User: The target is a peptide deformylase from Pseudomonadota.

Target sequence: MMTFIRTFFLFSLTTVFLSVQATELVDIDDPERSYILTNSIAEVEFPLSQEESQFIEALKSKVIELKAAGLAAPQLGVTKSITAFQVPEEALLWREDVTDLMPIMVLINPSYEPVESEGKSLDWEGCFSGKNHYGKIWRYNLIKYKGKDIDGNDVEGEAFGFLARLLQHEIDHCHHKMCIHNYDPDSPHGSQADLMPTRKIEVKQRKRELGLKETDYFPLMKKKNL

Starting minibinder sequence: SLLDRLEELLEELRRALRNGDKEGFDYYLKEFARVALAFLQDNDPTPEDKKRFQEIQRQKQRIVRQYFRWLEEEAEKNQ

The two are predicted to dock like this:
Amino acid sequence: MMTFIRTFFLFSLTTVFLSVQATELVDIDDPERSYILTNSIAEVEFPLSQEESQFIEALKSKVIELKAAGLAAPQLGVTKSITAFQVPEEALLWREDVTDLMPIMVLINPSYEPVESEGKSLDWEGCFSGKNHYGKIWRYNLIKYKGKDIDGNDVEGEAFGFLARLLQHEIDHCHHKMCIHNYDPDSPHGSQADLMPTRKIEVKQRKRELGLKETDYFPLMKKKNL
Amino acid sequence: SLLDRLEELLEELRRALRNGDKEGFDYYLKEFARVALAFLQDNDPTPEDKKRFQEIQRQKQRIVRQYFRWLEEEAEKNQ
Repeated sequence: MMTFIRTFFLFSLTTVFLSVQATELVDIDDPERSYILTNSIAEVEFPLSQEESQFIEALKSKVIELKAAGLAAPQLGVTKSITAFQVPEEALLWREDVTDLMPIMVLINPSYEPVESEGKSLDWEGCFSGKNHYGKIWRYNLIKYKGKDIDGNDVEGEAFGFLARLLQHEIDHCHHKMCIHNYDPDSPHGSQADLMPTRKIEVKQRKRELGLKETDYFPLMKKKNL
Repeated sequence: SLLDRLEELLEELRRALRNGDKEGFDYYLKEFARVALAFLQDNDPTPEDKKRFQEIQRQKQRIVRQYFRWLEEEAEKNQ
């Protein structure tokens, strides 16, 4: 009894320790780990290893746990070109340009090309790997994206509005780029704690202009400048 | 099927756009997003269904861009 429990416990501890390491967020201000966010990222080869498949499940679970729109593997200390993302209806609490809803999706070896003729939009972005950094960033309104699914099959599509913003953010992580290095210099930037009240005032005012209560979702599709 | 419903919703979106029906467009886009979400939650679509869905999504994005462009034009007229 004691010997079996101890052996099982050691195996469980090893598995838990690896899982905890893989799910701990890397912060850009951590001098010991920040290089993971900015160094070269390896492309994934197919078929996936068992370790890669287990990591992808942990990555998806972390997106859900954090109630995040997305995360990329480097944010969890893994230098692989993998992202998971979602667009739940709750995105409409904060975003006027939600034109797609998405369940948890995984995109591997992702890339995108902007459609520059559709212009750019300015909106707030923060990052779970940059807790002290928050601000506004210009993003292309339309991108064409590519990648692989978990079976190694080709995935491609177009993303508009918030989905485009989200995918640019997450795919940039797979190319060692972060939003915090590209905040609009003419907009406020600083910590999320300092700037979230400003964002809340902007959103509340915009909802009032649309005849909405603060707790209402934005209508799917409306943006003030359109 | 869900894909049949999505194609019907594409036609409703096109009709709403042709008629300048903002409320109808917003309603049908919301319905489209919910049905598309249901399709994406399917565990095992055929390759043919995936390809059909991708084409439906491409058409939806084109219609959405046309709608946003129309809204921008209407806003400029009223400024």

Advisor: All structures and effects on binding here are computational predictions, with no experimental measurements behind them.

User: What happens in the first trial, which mutates the binder's glutamate 72 to tyrosine?

Advisor: Predicted binding is greatly reduced, so the starting design remains the baseline, the best design so far. Glu72, on the binder's third helix, has no steady contact with the target, yet the tyrosine variant cannot be placed with confidence. The contacts do not explain this.

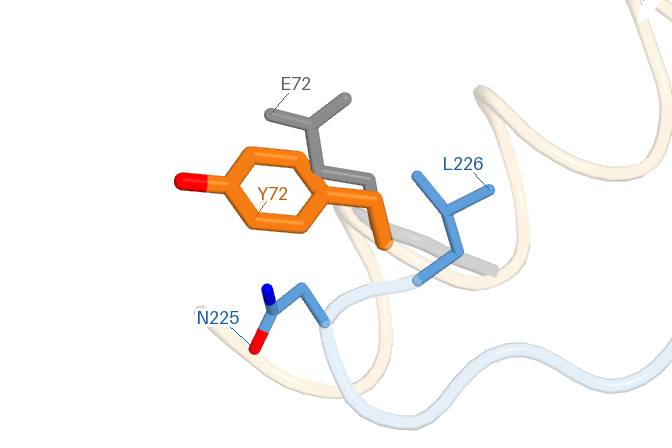
Glutamate 72 to tyrosine, overlaid on the baseline pose near Asn225 and Leu226, with the old side chain gray, the new one orange and target residues blue. Dashes in these pictures mark polar contacts in a single prediction; the text follows the consensus of the predictions, so the two can differ.

User: What about leucine 37 to phenylalanine, leucine 40 to glycine and glutamine 41 to tryptophan together?

Advisor: This is a far poorer predicted binder, and it is dropped. All three positions lie on the second helix, facing one target loop. Leu37 packs against the target's Leu101, Met102 and Pro103, Leu40 against the last two, and Gln41 against Pro103. The variant has no reliable pose. Glycine removes a side chain and tends to loosen helices, while the rings add bulk, but no single mutation can be blamed.

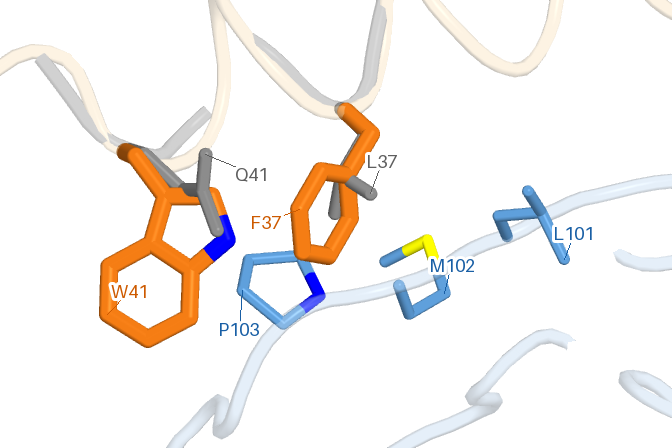
Leucine 37 to phenylalanine and glutamine 41 to tryptophan, overlaid on the baseline pose beside the target's Leu101, Met102 and Pro103.

User: And glutamine 41 to glutamate alone?

Advisor: It is predicted to weaken binding sharply, and the baseline stays. Gln41 rests on the target's Pro103. Glutamate has nearly the same shape with a negative charge, but the variant's placement is uncertain, and that one contact does not reveal why.

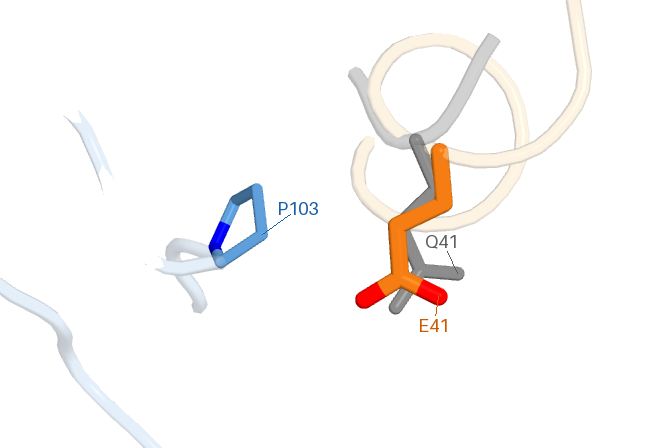
Glutamine 41 to glutamate, overlaid on the baseline pose by the target's Pro103.

User: How does the binder fare with leucine 29 to alanine, leucine 40 to methionine and glutamate 72 to lysine?

Advisor: Predicted binding is essentially unchanged, and none is kept. On the second helix, Leu29 packs against the target's Leu220 and Met221, whereas alanine only grazes Leu220. The binder's Tyr67 also loses Met221. Methionine, hydrophobic like leucine, preserves position 40's contacts with the target's Met102 and Pro103, and position 72 still has no steady partner. The set is tolerated, though its effects could offset one another.

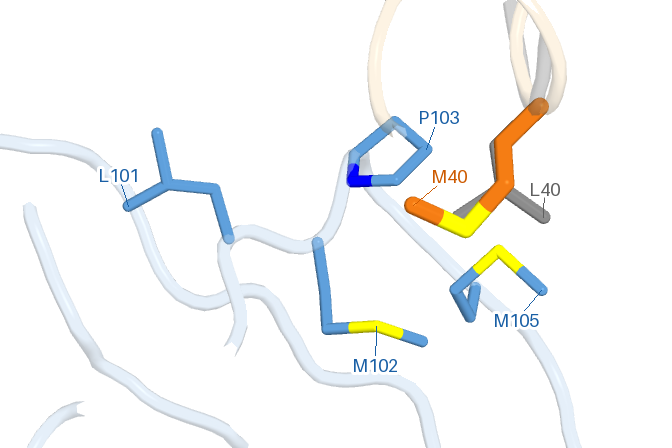
Leucine 40 to methionine, with the target's Leu101, Met102, Pro103 and Met105.

User: What does leucine 37 to lysine do?

Advisor: It makes a much poorer predicted binder and is discarded. Leucine's packing on the target's Leu101, Met102 and Pro103 gives way to a complex with no dependable pose. A charged amine is probably costly to bury against these nonpolar side chains.

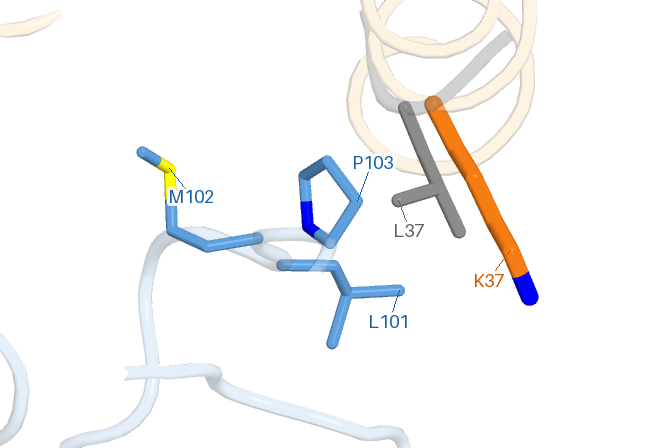
Leucine 37 to lysine, overlaid on the baseline pose against the target's Leu101, Met102 and Pro103.

User: And leucine 71 to isoleucine?

Advisor: Predicted binding falls steeply, leaving the baseline in place. Leu71, on the third helix, makes no steady target contact, and the variant has no trustworthy pose. Isoleucine branches closer to the backbone and suits helices less well, which might matter, but the contacts offer no explanation.

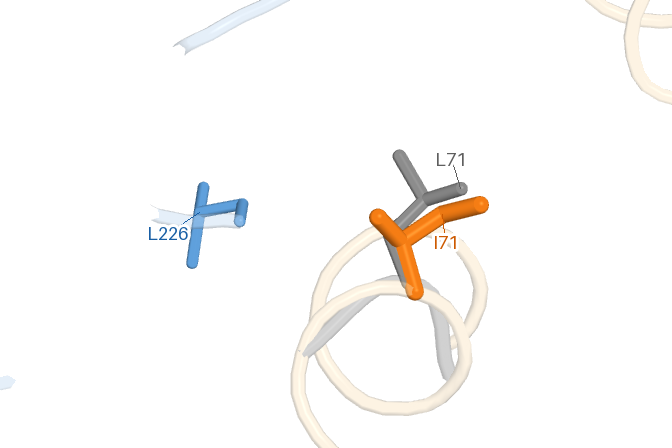
Leucine 71 to isoleucine, overlaid on the baseline pose near the target's Leu226.

User: What comes of leucine 37 to tyrosine, glutamine 41 to glutamate and phenylalanine 68 to lysine?

Advisor: The combination is predicted to strengthen binding, and all three mutations enter the baseline. Tyr37 keeps the packing on the target's Leu101, Met102 and Pro103, where a flat ring may fit well, and Glu41 still rests on Pro103. On the third helix, Phe68 packs against the target's Thr99, Phe160 and Met221, while lysine only brushes the latter two. The binder's Gln57 gains a hydrogen bond to the target's Asp100.

No one mutation can take the credit. Glu41 alone greatly reduces predicted binding, so its effect either depends on the other changes or is outweighed by them.

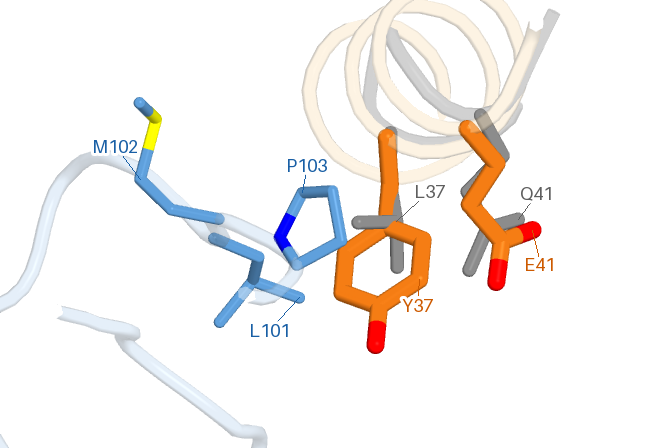
Leucine 37 to tyrosine and glutamine 41 to glutamate, beside the target's Leu101, Met102 and Pro103.

User: What if the next mutation is tyrosine 37 to tryptophan?

Advisor: Predicted binding is heavily reduced, so tyrosine stays. Tyr37 lies against the target's Leu101, Met102 and Pro103, but with tryptophan no convincing pose emerges. Since leucine and tyrosine both fit here, the double ring may be too large or awkwardly shaped.

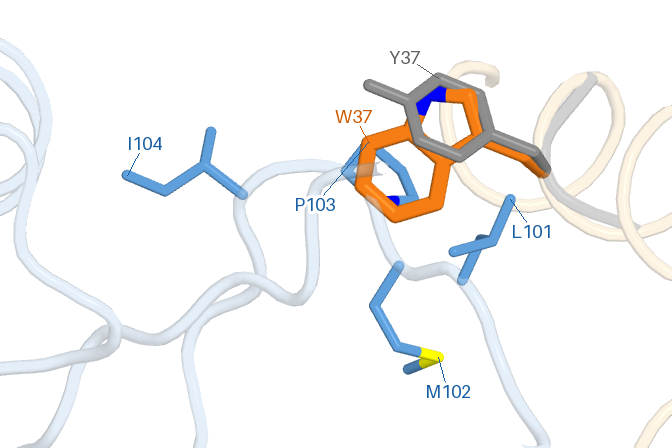
Tyrosine 37 to tryptophan, overlaid on the baseline pose along the target's Leu101 to Ile104.

User: How about lysine 50 to histidine, glutamine 54 to phenylalanine and arginine 58 to histidine?

Advisor: Together they are predicted to weaken binding severely and are set aside. In the baseline, these third-helix residues face an acidic part of the target. Lys50 forms a salt bridge with Asp149, Gln54 skims Asp154, Val155 and Glu156, and Arg58 lies against Glu158. The variant cannot be positioned reliably. Trading positive and polar side chains for mostly uncharged rings plausibly suits this surface badly, though the individual effects are unknown.

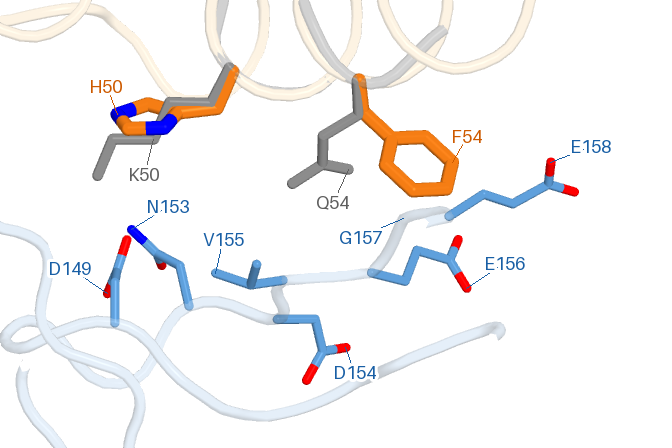
Glutamine 54 to phenylalanine and lysine 50 to histidine, overlaid on the baseline pose near the target's Asp149 and Asn153 to Glu158.

User: And valine 64 to alanine?

Advisor: The result is a poorer predicted binder, and valine is retained. From the third helix, Val64 packs against the target's Thr99, Phe160 and Met221. Alanine keeps only a faint contact with Met221, so it probably leaves this largely nonpolar space underfilled.

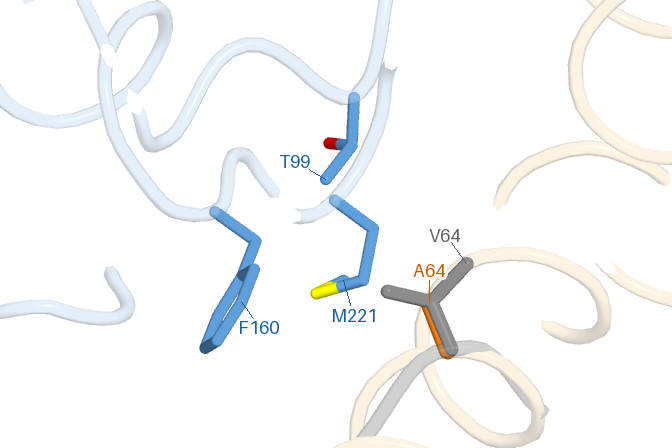
Valine 64 to alanine, among the target's Thr99, Phe160 and Met221.

User: What is the effect of lysine 30 to threonine?

Advisor: Predicted binding stays about level, and the baseline keeps lysine. Lys30, on the second helix, only just reaches the target's Leu220 in this baseline. Threonine packs against it, and the binder's Arg34 gains a salt bridge with the target's Glu89. These contacts bring no clear gain, though the result suggests position 30 does not need a positive charge.

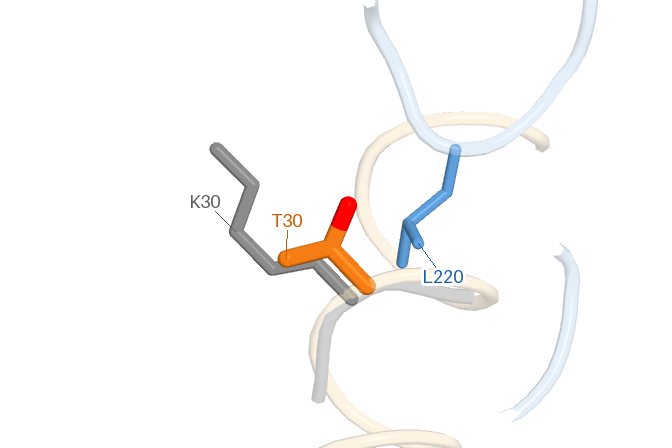
Lysine 30 to threonine, next to the target's Leu220.

User: And alanine 33 to methionine?

Advisor: Predicted binding is improved, and Met33 joins the baseline. Ala33, on the second helix, contacts only the target's Leu101, whereas methionine reaches Thr99, Asp100 and Leu101. Its long, flexible side chain likely fills room that alanine leaves empty.

The pose also shifts. The binder's Asp26 gains a hydrogen bond to the backbone of the target's Leu220, Arg34 pairs with the target's Glu89, and Leu71 meets the target's Met221. The binder's Lys50 loses its salt bridge to Asp149, which therefore seems dispensable.

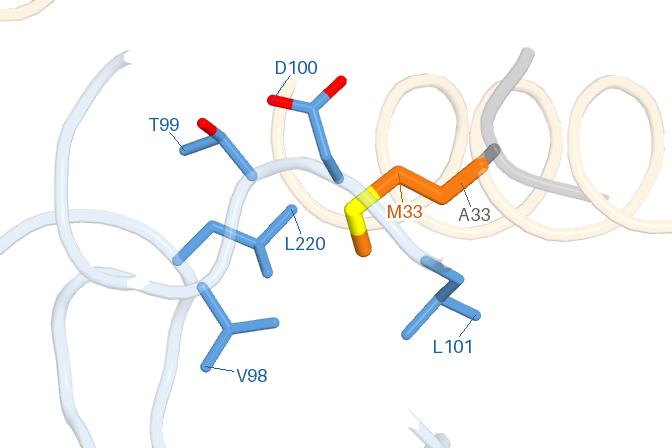
Alanine 33 to methionine, with the target's Val98 to Leu101 and Leu220.

User: What does lysine 30 to glutamate do?

Advisor: This mutation is predicted to weaken binding drastically and is not kept. In the shifted pose, Lys30 packs against the target's Leu92, while the glutamate variant has no well-defined placement. A carboxylate may be unwelcome beside that leucine, on a loop that also carries the target's Glu89.

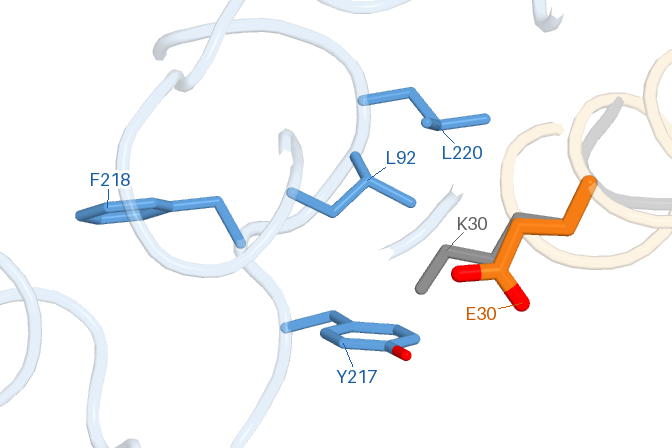
Lysine 30 to glutamate, overlaid on the baseline pose near the target's Leu92, Tyr217, Phe218 and Leu220.

User: What about leucine 29 to proline, lysine 30 to arginine and glutamate 41 to lysine?

Advisor: Predicted binding is reduced, and the baseline holds. Pro29 keeps leucine's contact with the target's Leu220 and adds Met221, position 30 moves from the target's Leu92 to Leu220, and Lys41 stays on Pro103. Elsewhere, the binder's Lys50, Arg58 and Gln61 gain contacts with the target's Asp149, Glu158 and Thr99, respectively. However, Asp26 loses its hydrogen bond to the target's Leu220, and Val64 loses the target's Phe160. Proline may distort the second helix, but this trial does not isolate it.

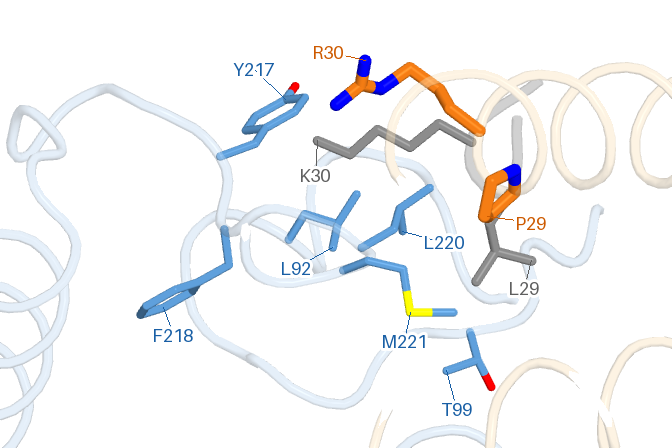
Lysine 30 to arginine and leucine 29 to proline, near the target's Leu92, Tyr217, Leu220 and Met221.

User: And aspartate 26 to asparagine, methionine 33 to isoleucine and lysine 60 to arginine?

Advisor: These yield a far poorer predicted binder, and none is carried forward. On the second helix, Asp26 touches the target's Pro219 and hydrogen-bonds to the Leu220 backbone, while Met33 packs along the target's Thr99 to Leu101. On the third, Lys60 hydrogen-bonds to the target's Thr99 backbone and forms a salt bridge with Asp100. The variant's pose is uncertain. Isoleucine may lack methionine's reach, or arginine may crowd the loop, but any of the three could be responsible.

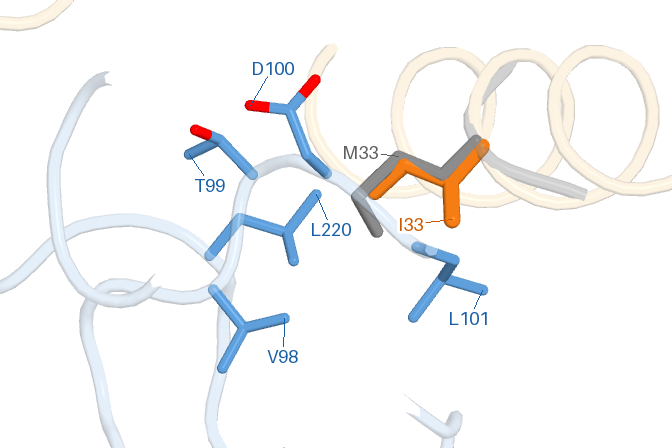
Methionine 33 to isoleucine, overlaid on the baseline pose by the target's Val98 to Leu101 and Leu220.

User: How does lysine 30 to leucine turn out?

Advisor: It gives a better predicted binder and becomes the baseline. Lysine packs against the target's Leu92, while leucine only lightly touches Leu92 and Tyr217, and the binder's Asp26 loses its hydrogen bond. The contacts therefore do not account for the gain. A helix-friendly, nonpolar side chain may suit these surroundings better than lysine, threonine or glutamate.

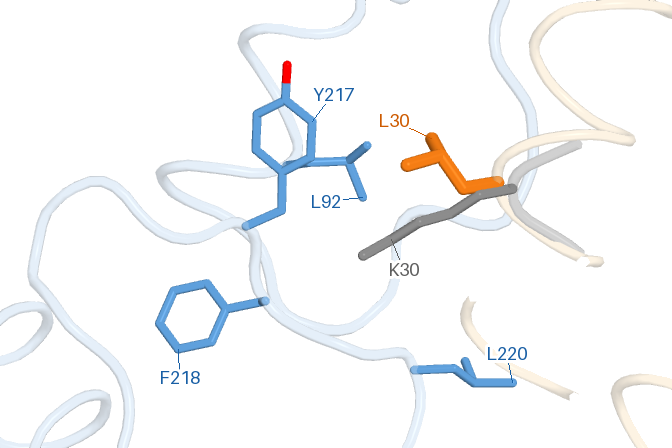
Lysine 30 to leucine, near the target's Leu92, Tyr217, Phe218 and Leu220.

User: Which design is best overall?

Advisor: The one carrying Leu30, Met33, Tyr37, Glu41 and Lys68. It is a far better predicted binder than the start, with a confidently modelled interface.

Final sequence: SLLDRLEELLEELRRALRNGDKEGFDYYLLEFMRVAYAFLEDNDPTPEDKKRFQEIQRQKQRIVRQYKRWLEEEAEKNQ

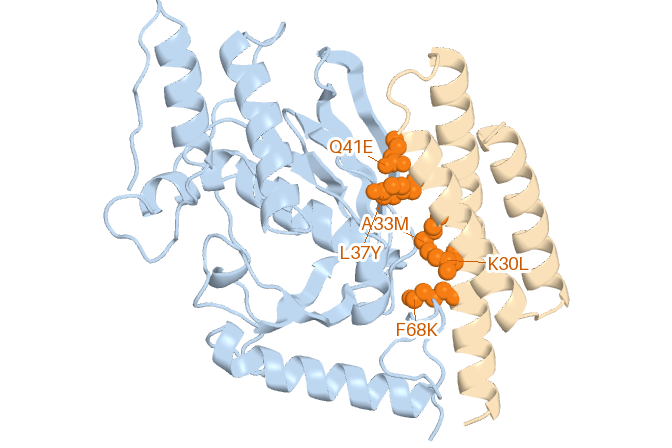
The final complex, with the target pale blue, the binder pale orange and side chains that differ from the start as orange spheres.

User: What does this target want from a binder?

Advisor: The predictions favor two helices gripping the target's loop from Thr99 to Pro103. On the second helix, they favor a long, flexible hydrophobic side chain at 33, tyrosine or a moderately sized nonpolar residue at 37, and leucine at 30. Leu40 and Glu41 rest against Pro103, and Leu29 covers the target's Leu220. On the third helix, position 64 does best with valine's bulk against the target's Thr99 and Phe160.

Polar partners meet the target's acids: the binder's Gln57, Lys60 and Gln61 at Asp100, Arg34 at Glu89, and Arg65 at Glu118 and Glu158. None of these is tested individually.

The predictions disfavor lysine or tryptophan at 37, glutamate at 30, alanine at 64, and Glu41 introduced on its own. They also disfavor isoleucine at 71 and tyrosine at 72 in the starting design, so a position without steady target contacts is not necessarily free to change.